# Reading a minibinder interface, side chain by side chain

The target is an ABC transporter ATP-binding protein from Bacilli, or possibly one domain of it.

Target sequence: MNEIITLKNIQLELKKTCVFQNLNFSCKQGEIIGITGANGSGKSVLFKLIAGLYSPSYGEVLINGENIVPERKIPANLGALIEEPGFINYYSGFKNLQYLASIRGVVGNQEINDTLKIVGLYEQKDQKVKTYSLGMRKKLGIAQAIMENPSILLLDEPMNALDKSSVENMRTLFRKLSSEKGTTILIASHSEEDIRILCDKVYAIEDKVCTLCSD

Starting minibinder, 67 residues: MEEENLREIQKIFRRFGVSDDRLMAILEIVKADKELPAEVLQMALEYLAKEFSEHLKNLAKRSVESM

The site centres on a helical stretch of the target bearing Tyr99, Leu100, Ile103 and Arg104. Nearby loops add hydrophobic and aromatic surface through Ile74, Phe87, Ile88 and Tyr91, along with charged residues such as Arg72 and Glu84. All structures and binding effects here are a model's plausible guesses, not measurements.

Each design is compared with the parent sequence, the best one up to that point.

## 1. E39L

Binder Glu39, in helix 3, only grazes target Ile88. With leucine in its place, predicted binding suffers badly.

The model cannot place this variant reliably, so there are no new contacts to read. Leucine would seem a natural neighbour for isoleucine, but this position may be exposed enough to prefer a charge.

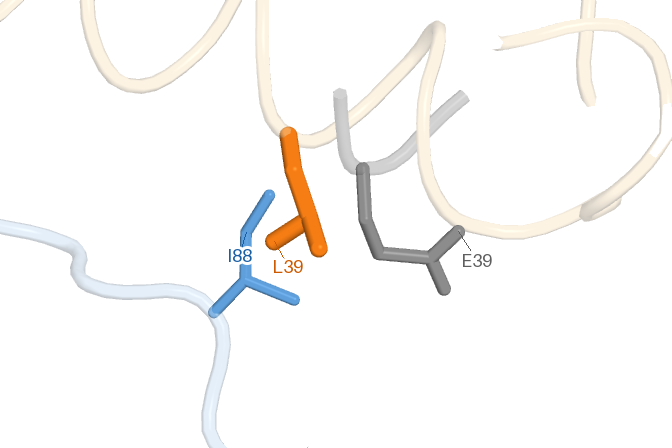
E39L beside target Ile88, with the old side chain in gray, the new one in orange and the target in blue. These views use one predicted model apiece and draw its polar contacts as dashes; the description keeps to bonds found in a majority of the models.

## 2. Y47S

Binder Tyr47, in helix 3, rests against target Leu100, Ile103 and Gln144 and hydrogen-bonds to Glu148. The Y47S variant is likely to bind far less avidly than the parent sequence.

No dependable complex emerges. Serine keeps a hydroxyl, but presumably lacks both the reach for that bond and the bulk to cover the hydrophobic patch.

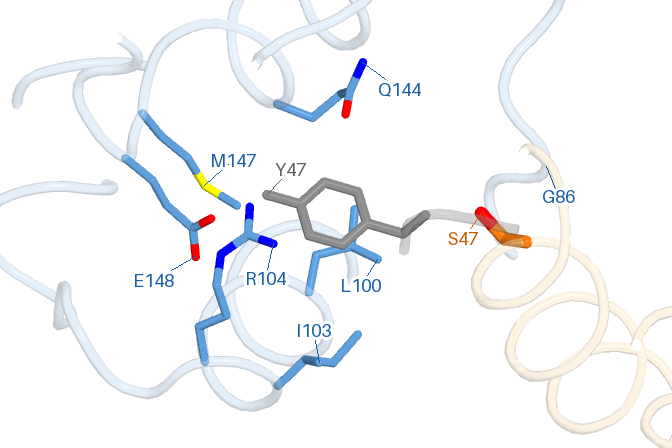
Y47S overlaid on the parent's pose, with target Leu100, Ile103, Gln144 and Glu148.

## 3. R15Y and V40F

Binder Arg15, in helix 1, hydrogen-bonds to the backbone of target Arg72, close to that residue's positive charge, and touches Ile74. Binder Val40, in helix 3, meets target Ile88, Tyr91 and Tyr99. With both made aromatic, the predicted interface is worse than that of the parent sequence.

The new contacts are uncertain. A lost hydrogen bond or crowding at position 40 could be responsible, and this pair cannot separate the two.

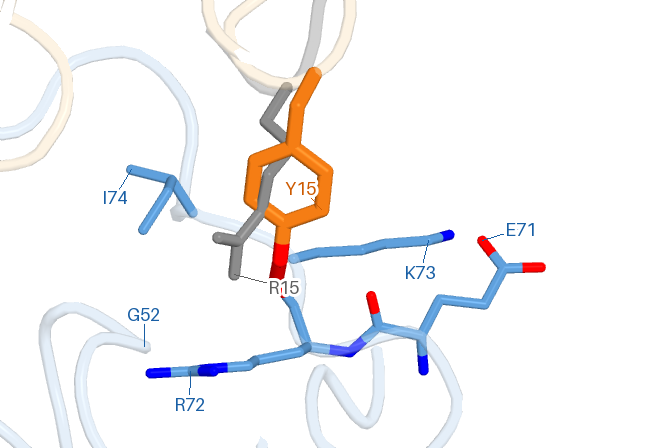
R15Y near target Gly52, Arg72 and Ile74.

## 4. K50Y

Binder Lys50, in the loop after helix 3, touches target Ala80 and lies near the like charge of Arg104. Substituting tyrosine brings a large loss in predicted affinity.

The binder's placement is unresolved. Removing the charge is evidently not enough to help, perhaps because the ring needs more room than is available.

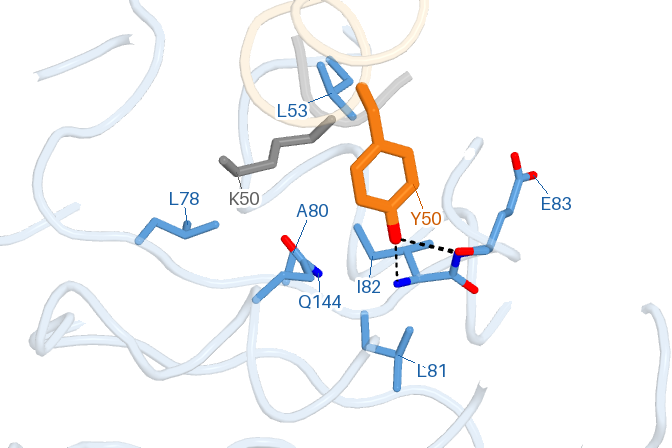
K50Y among target Leu53, Ala80 and Glu83.

## 5. D33F

Binder Asp33, in the loop between helices 2 and 3, hydrogen-bonds to target Tyr91. The D33F variant is modelled as a much weaker binder than the parent sequence.

It has no trustworthy pose. Phenylalanine cannot accept the tyrosine's hydrogen bond as a carboxylate does, which may explain the loss.

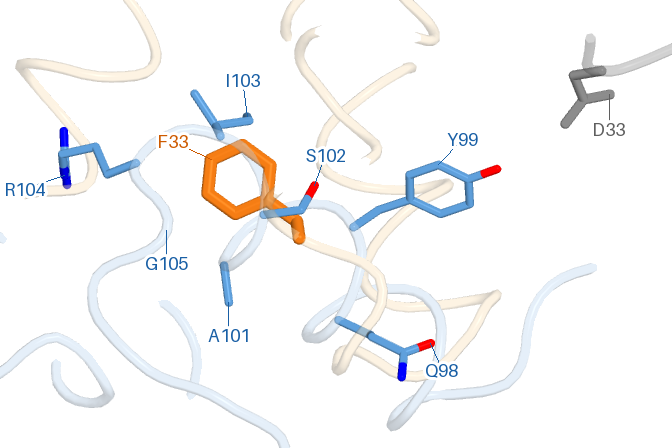
D33F overlaid on the parent's pose, with target Tyr99, Ser102 and Ile103.

## 6. Y47G

Glycine removes the side chain through which binder Tyr47 reaches target Leu100, Ile103, Gln144 and Glu148. Computed binding suffers heavily.

Again the complex is uncertain. Together with Y47S, this suggests that the ring matters, although glycine may also loosen helix 3.

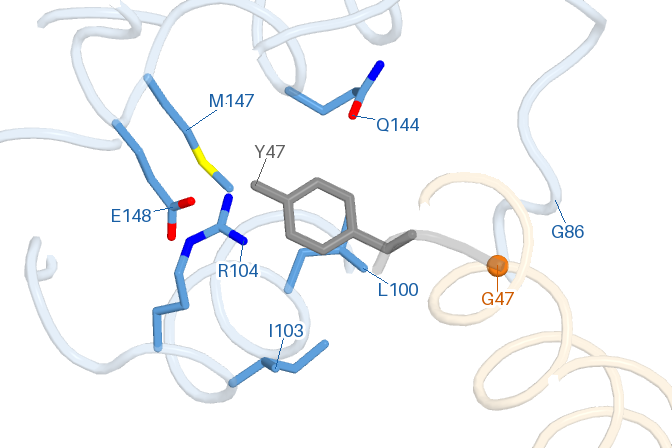
Y47G overlaid on the parent's pose, facing target Leu100, Ile103, Gln144 and Glu148.

## 7. E39V and A44T

In the binder's helix 3, Glu39 brushes target Ile88 and Ala44 sits against target Ile103. The double variant is expected to bind less avidly than the parent sequence.

Its contacts cannot be assigned, and neither substitution can be singled out. Valine and threonine both branch close to the backbone, a shape that tends to destabilize helices and may do so here.

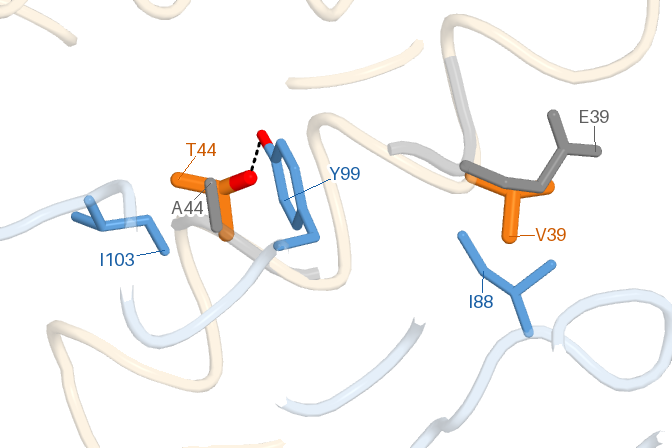
E39V and A44T with target Ile88, Tyr99 and Ile103.

## 8. R15K and V18L

Binder Arg15 bonds to the backbone of target Arg72, while binder Val18, in the loop after helix 1, touches target Ile103. With these two conservative substitutions, the computed interface is far worse than that of the parent sequence.

No reliable arrangement is found. Lysine keeps the charge but may miss arginine's hydrogen-bonding geometry, though this design alone cannot rule out the leucine.

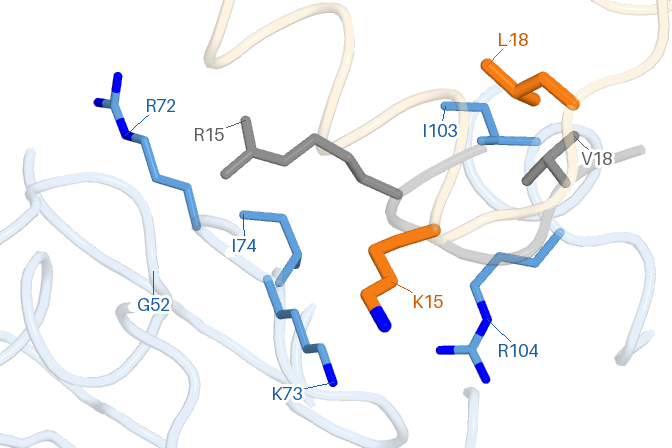
R15K and V18L with target Arg72, Ile74, Ile103 and Arg104.

## 9. E39F

Phenylalanine replaces binder Glu39, at the edge of target Ile88. The prediction is a steep loss in affinity.

The pose is too uncertain to explain it. All three designs with a hydrophobic residue here fare worse, consistent with glutamate helping through solvation or helix stability.

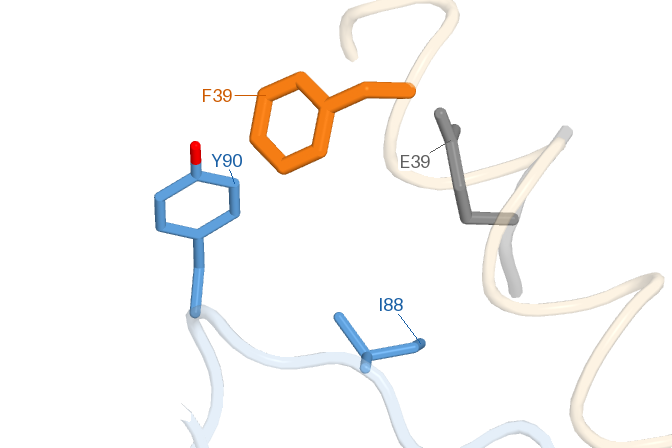
E39F overlaid on the parent's pose, near target Ile88 and Tyr90.

## 10. F16Q

Binder Phe16, in helix 1, leans on target Ile74. The F16Q variant is predicted to be a far weaker binder than the parent sequence, which is still the starting design.

The model gives no firm placement. A fairly long polar side chain may be costly to bury beside isoleucine.

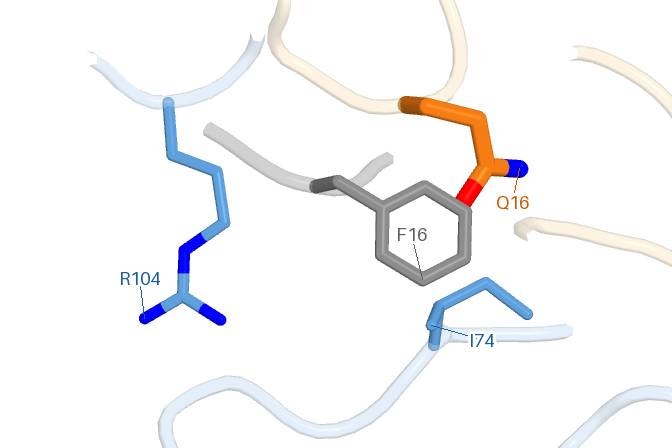
F16Q with target Ile74 and Arg104.

## 11. K50G

Glycine strips away the side chain of binder Lys50, which touches target Ala80 near the positive Arg104. Predicted binding improves greatly, and this design becomes the parent sequence.

Gly50 only skims target Lys48, Leu53 and Glu83, but contacts shift elsewhere. Binder Asp33 gains a hydrogen bond to target Tyr99, and binder Glu35 meets target Tyr91 and forms a salt bridge with Lys95. Binder Arg22, Val40 and Met43 lose their packing against target Arg104, Tyr91 and Tyr99, respectively.

Tyrosine also removes the charge and fares badly, so the benefit probably involves glycine's small size or flexible backbone letting the binder settle differently.

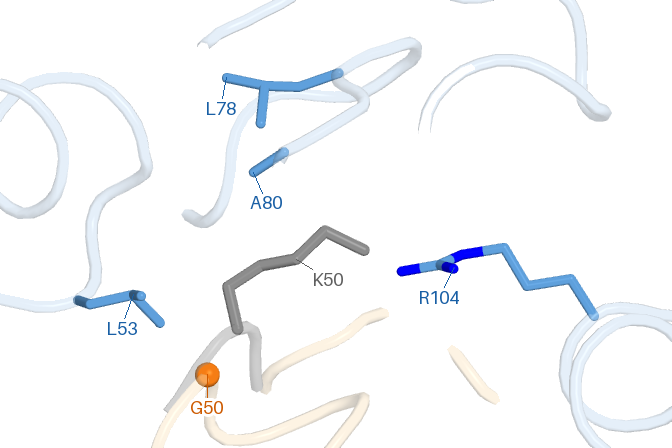
K50G with target Leu53, Leu78, Ala80 and Arg104.

## 12. F16A

In the new parent sequence, binder Phe16 contacts target Leu53 and Ile74. The F16A variant is expected to bind more avidly, and it is carried forward.

The backbone of Ala16 hydrogen-bonds to target Arg104. A small, helix-friendly residue may allow a closer approach than phenylalanine or glutamine does, although F16Q is judged in a background that still has Lys50.

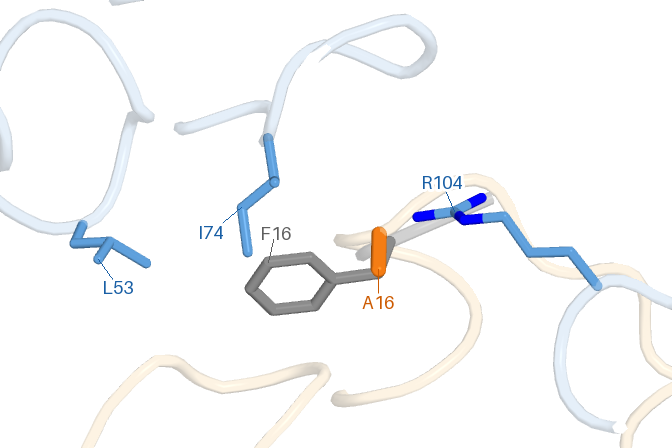
F16A with target Leu53, Ile74 and Arg104.

## 13. I26F and F52K

Binder Ile26, in helix 2, touches target Ser102 and Ile103, and the binder's loop residue Phe52 lies along target Glu84, Pro85 and Gly86. With I26F and F52K together, the modelled interface is better, and both join the parent sequence.

Phe26 rests on target Ile103, and Lys52 hydrogen-bonds to the backbone of target Glu84. Binder Arg22 now nestles against target Arg104 and bonds to its backbone, and binder Asp33 adds packing with target Tyr91. Binder Arg15 loses its packing against target Ile74.

Lysine plausibly suits the acidic target loop, and phenylalanine the hydrophobic patch, but the credit cannot be divided.

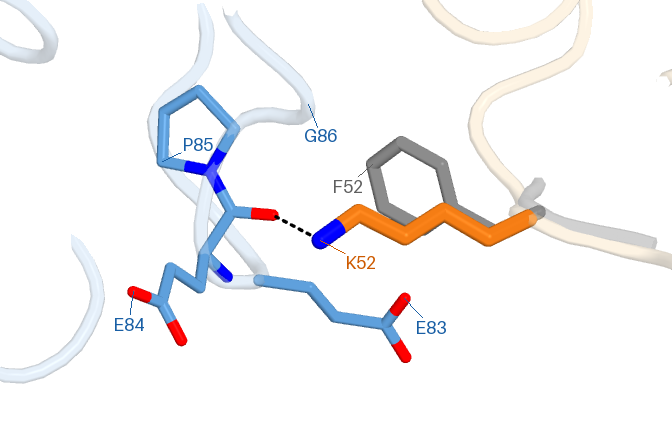
F52K beside target Glu83, Glu84, Pro85 and Gly86.

## 14. V18L

Binder Val18 now touches both Ile103 and Arg104 of the target. Leucine brings essentially no change in predicted affinity, so valine stays.

Leu18 keeps only the Arg104 contact, while binder Arg22 picks up packing against target Ile103 and loses its bond to the Arg104 backbone. These changes may cancel. The tolerance also points to R15K as the likelier problem in design 8, though the parent sequences differ.

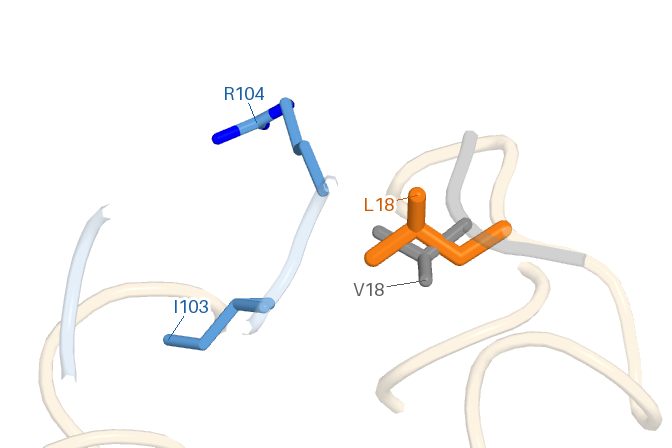
V18L with target Ile103 and Arg104.

## 15. R15V and F26L

Binder Arg15 now lies against target Arg72, bonds to the backbones of Gly52 and Arg72, and shares a backbone-to-backbone hydrogen bond with Ile74. Binder Phe26 covers target Ile103. With valine and leucine in their places, the variant is modelled as a much weaker binder than the parent sequence.

No convincing pose results. Valine's side chain cannot donate hydrogen bonds, a plausible cause, but F26L may contribute.

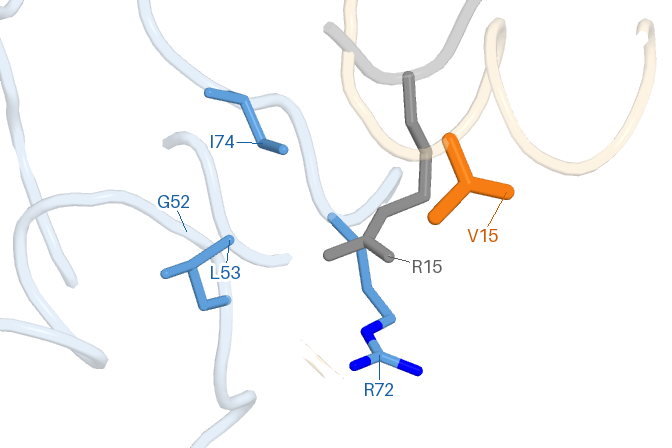
R15V overlaid on the parent's pose, with target Gly52, Leu53, Arg72 and Ile74.

## 16. R22H and D33Y

Binder Arg22, in helix 2, hydrogen-bonds to the target backbone at Ser102, Ile103 and Arg104. Binder Asp33 bonds to target Tyr91 and Tyr99. With histidine and tyrosine substituted, predicted binding suffers severely.

The new geometry is unclear, and either change could be at fault. Histidine is shorter than arginine and usually neutral, while tyrosine, like phenylalanine earlier, trades a compact carboxylate for a ring.

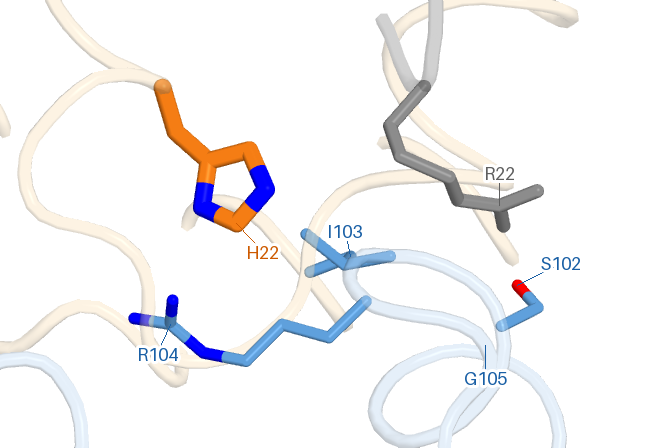
R22H overlaid on the parent's pose, with target Ser102, Ile103, Arg104 and Gly105.

## 17. A49S

Binder Ala49, in helix 3, makes only glancing contact with target Leu53. The A49S variant is expected to bind about as well as the parent sequence, and it is not kept.

Serine's contact is just as faint, so its hydroxyl probably has little to gain or disturb.

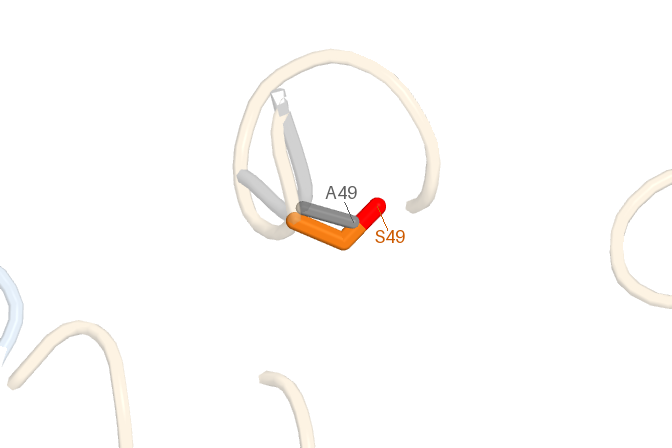
A49S, with no target residue near enough to be drawn.

## 18. E35I

The binder's loop residue Glu35 lies against target Tyr91 and forms a salt bridge with Lys95. The predicted interface for E35I is roughly equal to that of the parent sequence, which is retained.

Ile35 has no salt bridge and scarcely reaches Tyr91. The lost contacts do not explain so even a result, though an exposed ion pair may be worth little when water competes for both partners.

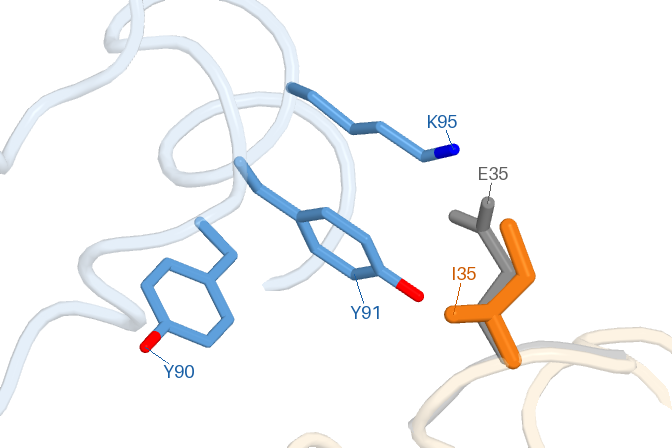
E35I with target Tyr90, Tyr91 and Lys95.

## What the predictions favor

The best overall is design 13, which carries F16A, I26F, K50G and F52K. Its complex is modelled with confidence, and its predicted binding is far better than that of the start.

Final sequence: MEEENLREIQKIFRRAGVSDDRLMAFLEIVKADKELPAEVLQMALEYLAGEKSEHLKNLAKRSVESM

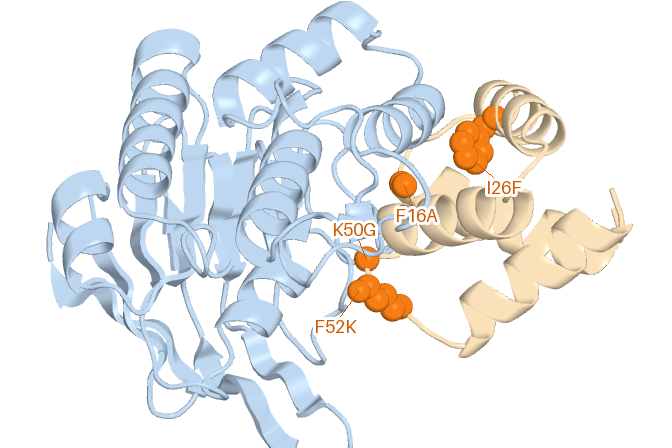
The final complex, with the target in pale blue, the binder in pale orange and the substitutions F16A, I26F, K50G and F52K as orange spheres.

The predictions favor a hydrophobic face over the target's helix and neighbouring loop. Binder Val18, Phe26, Ala44, Tyr47 and Leu48 surround target Ile103, while binder Ile29, Val40 and Met43 extend the cover across target Phe87, Ile88, Tyr99 and Leu100. Position 47 appears to need a large side chain such as tyrosine.

Around that face, they favor hydrogen bonds. Binder Arg15, Arg22 and Lys52 reach the target backbone, and binder Asp33 engages target Tyr91 and Tyr99. The evidence for the arginines, Lys52 and Phe26 comes only from paired substitutions, so their individual worth is less certain.

Small residues do best at two binder positions, with glycine at 50 giving the largest predicted gain and alanine at 16 adding to it. Positions 18, 35 and 49 tolerate the single substitutions tried. The predictions argue against shrinking Tyr47, replacing either arginine, or placing an aromatic ring at 33 or 50, glutamine at 16, or a hydrophobic residue at 39.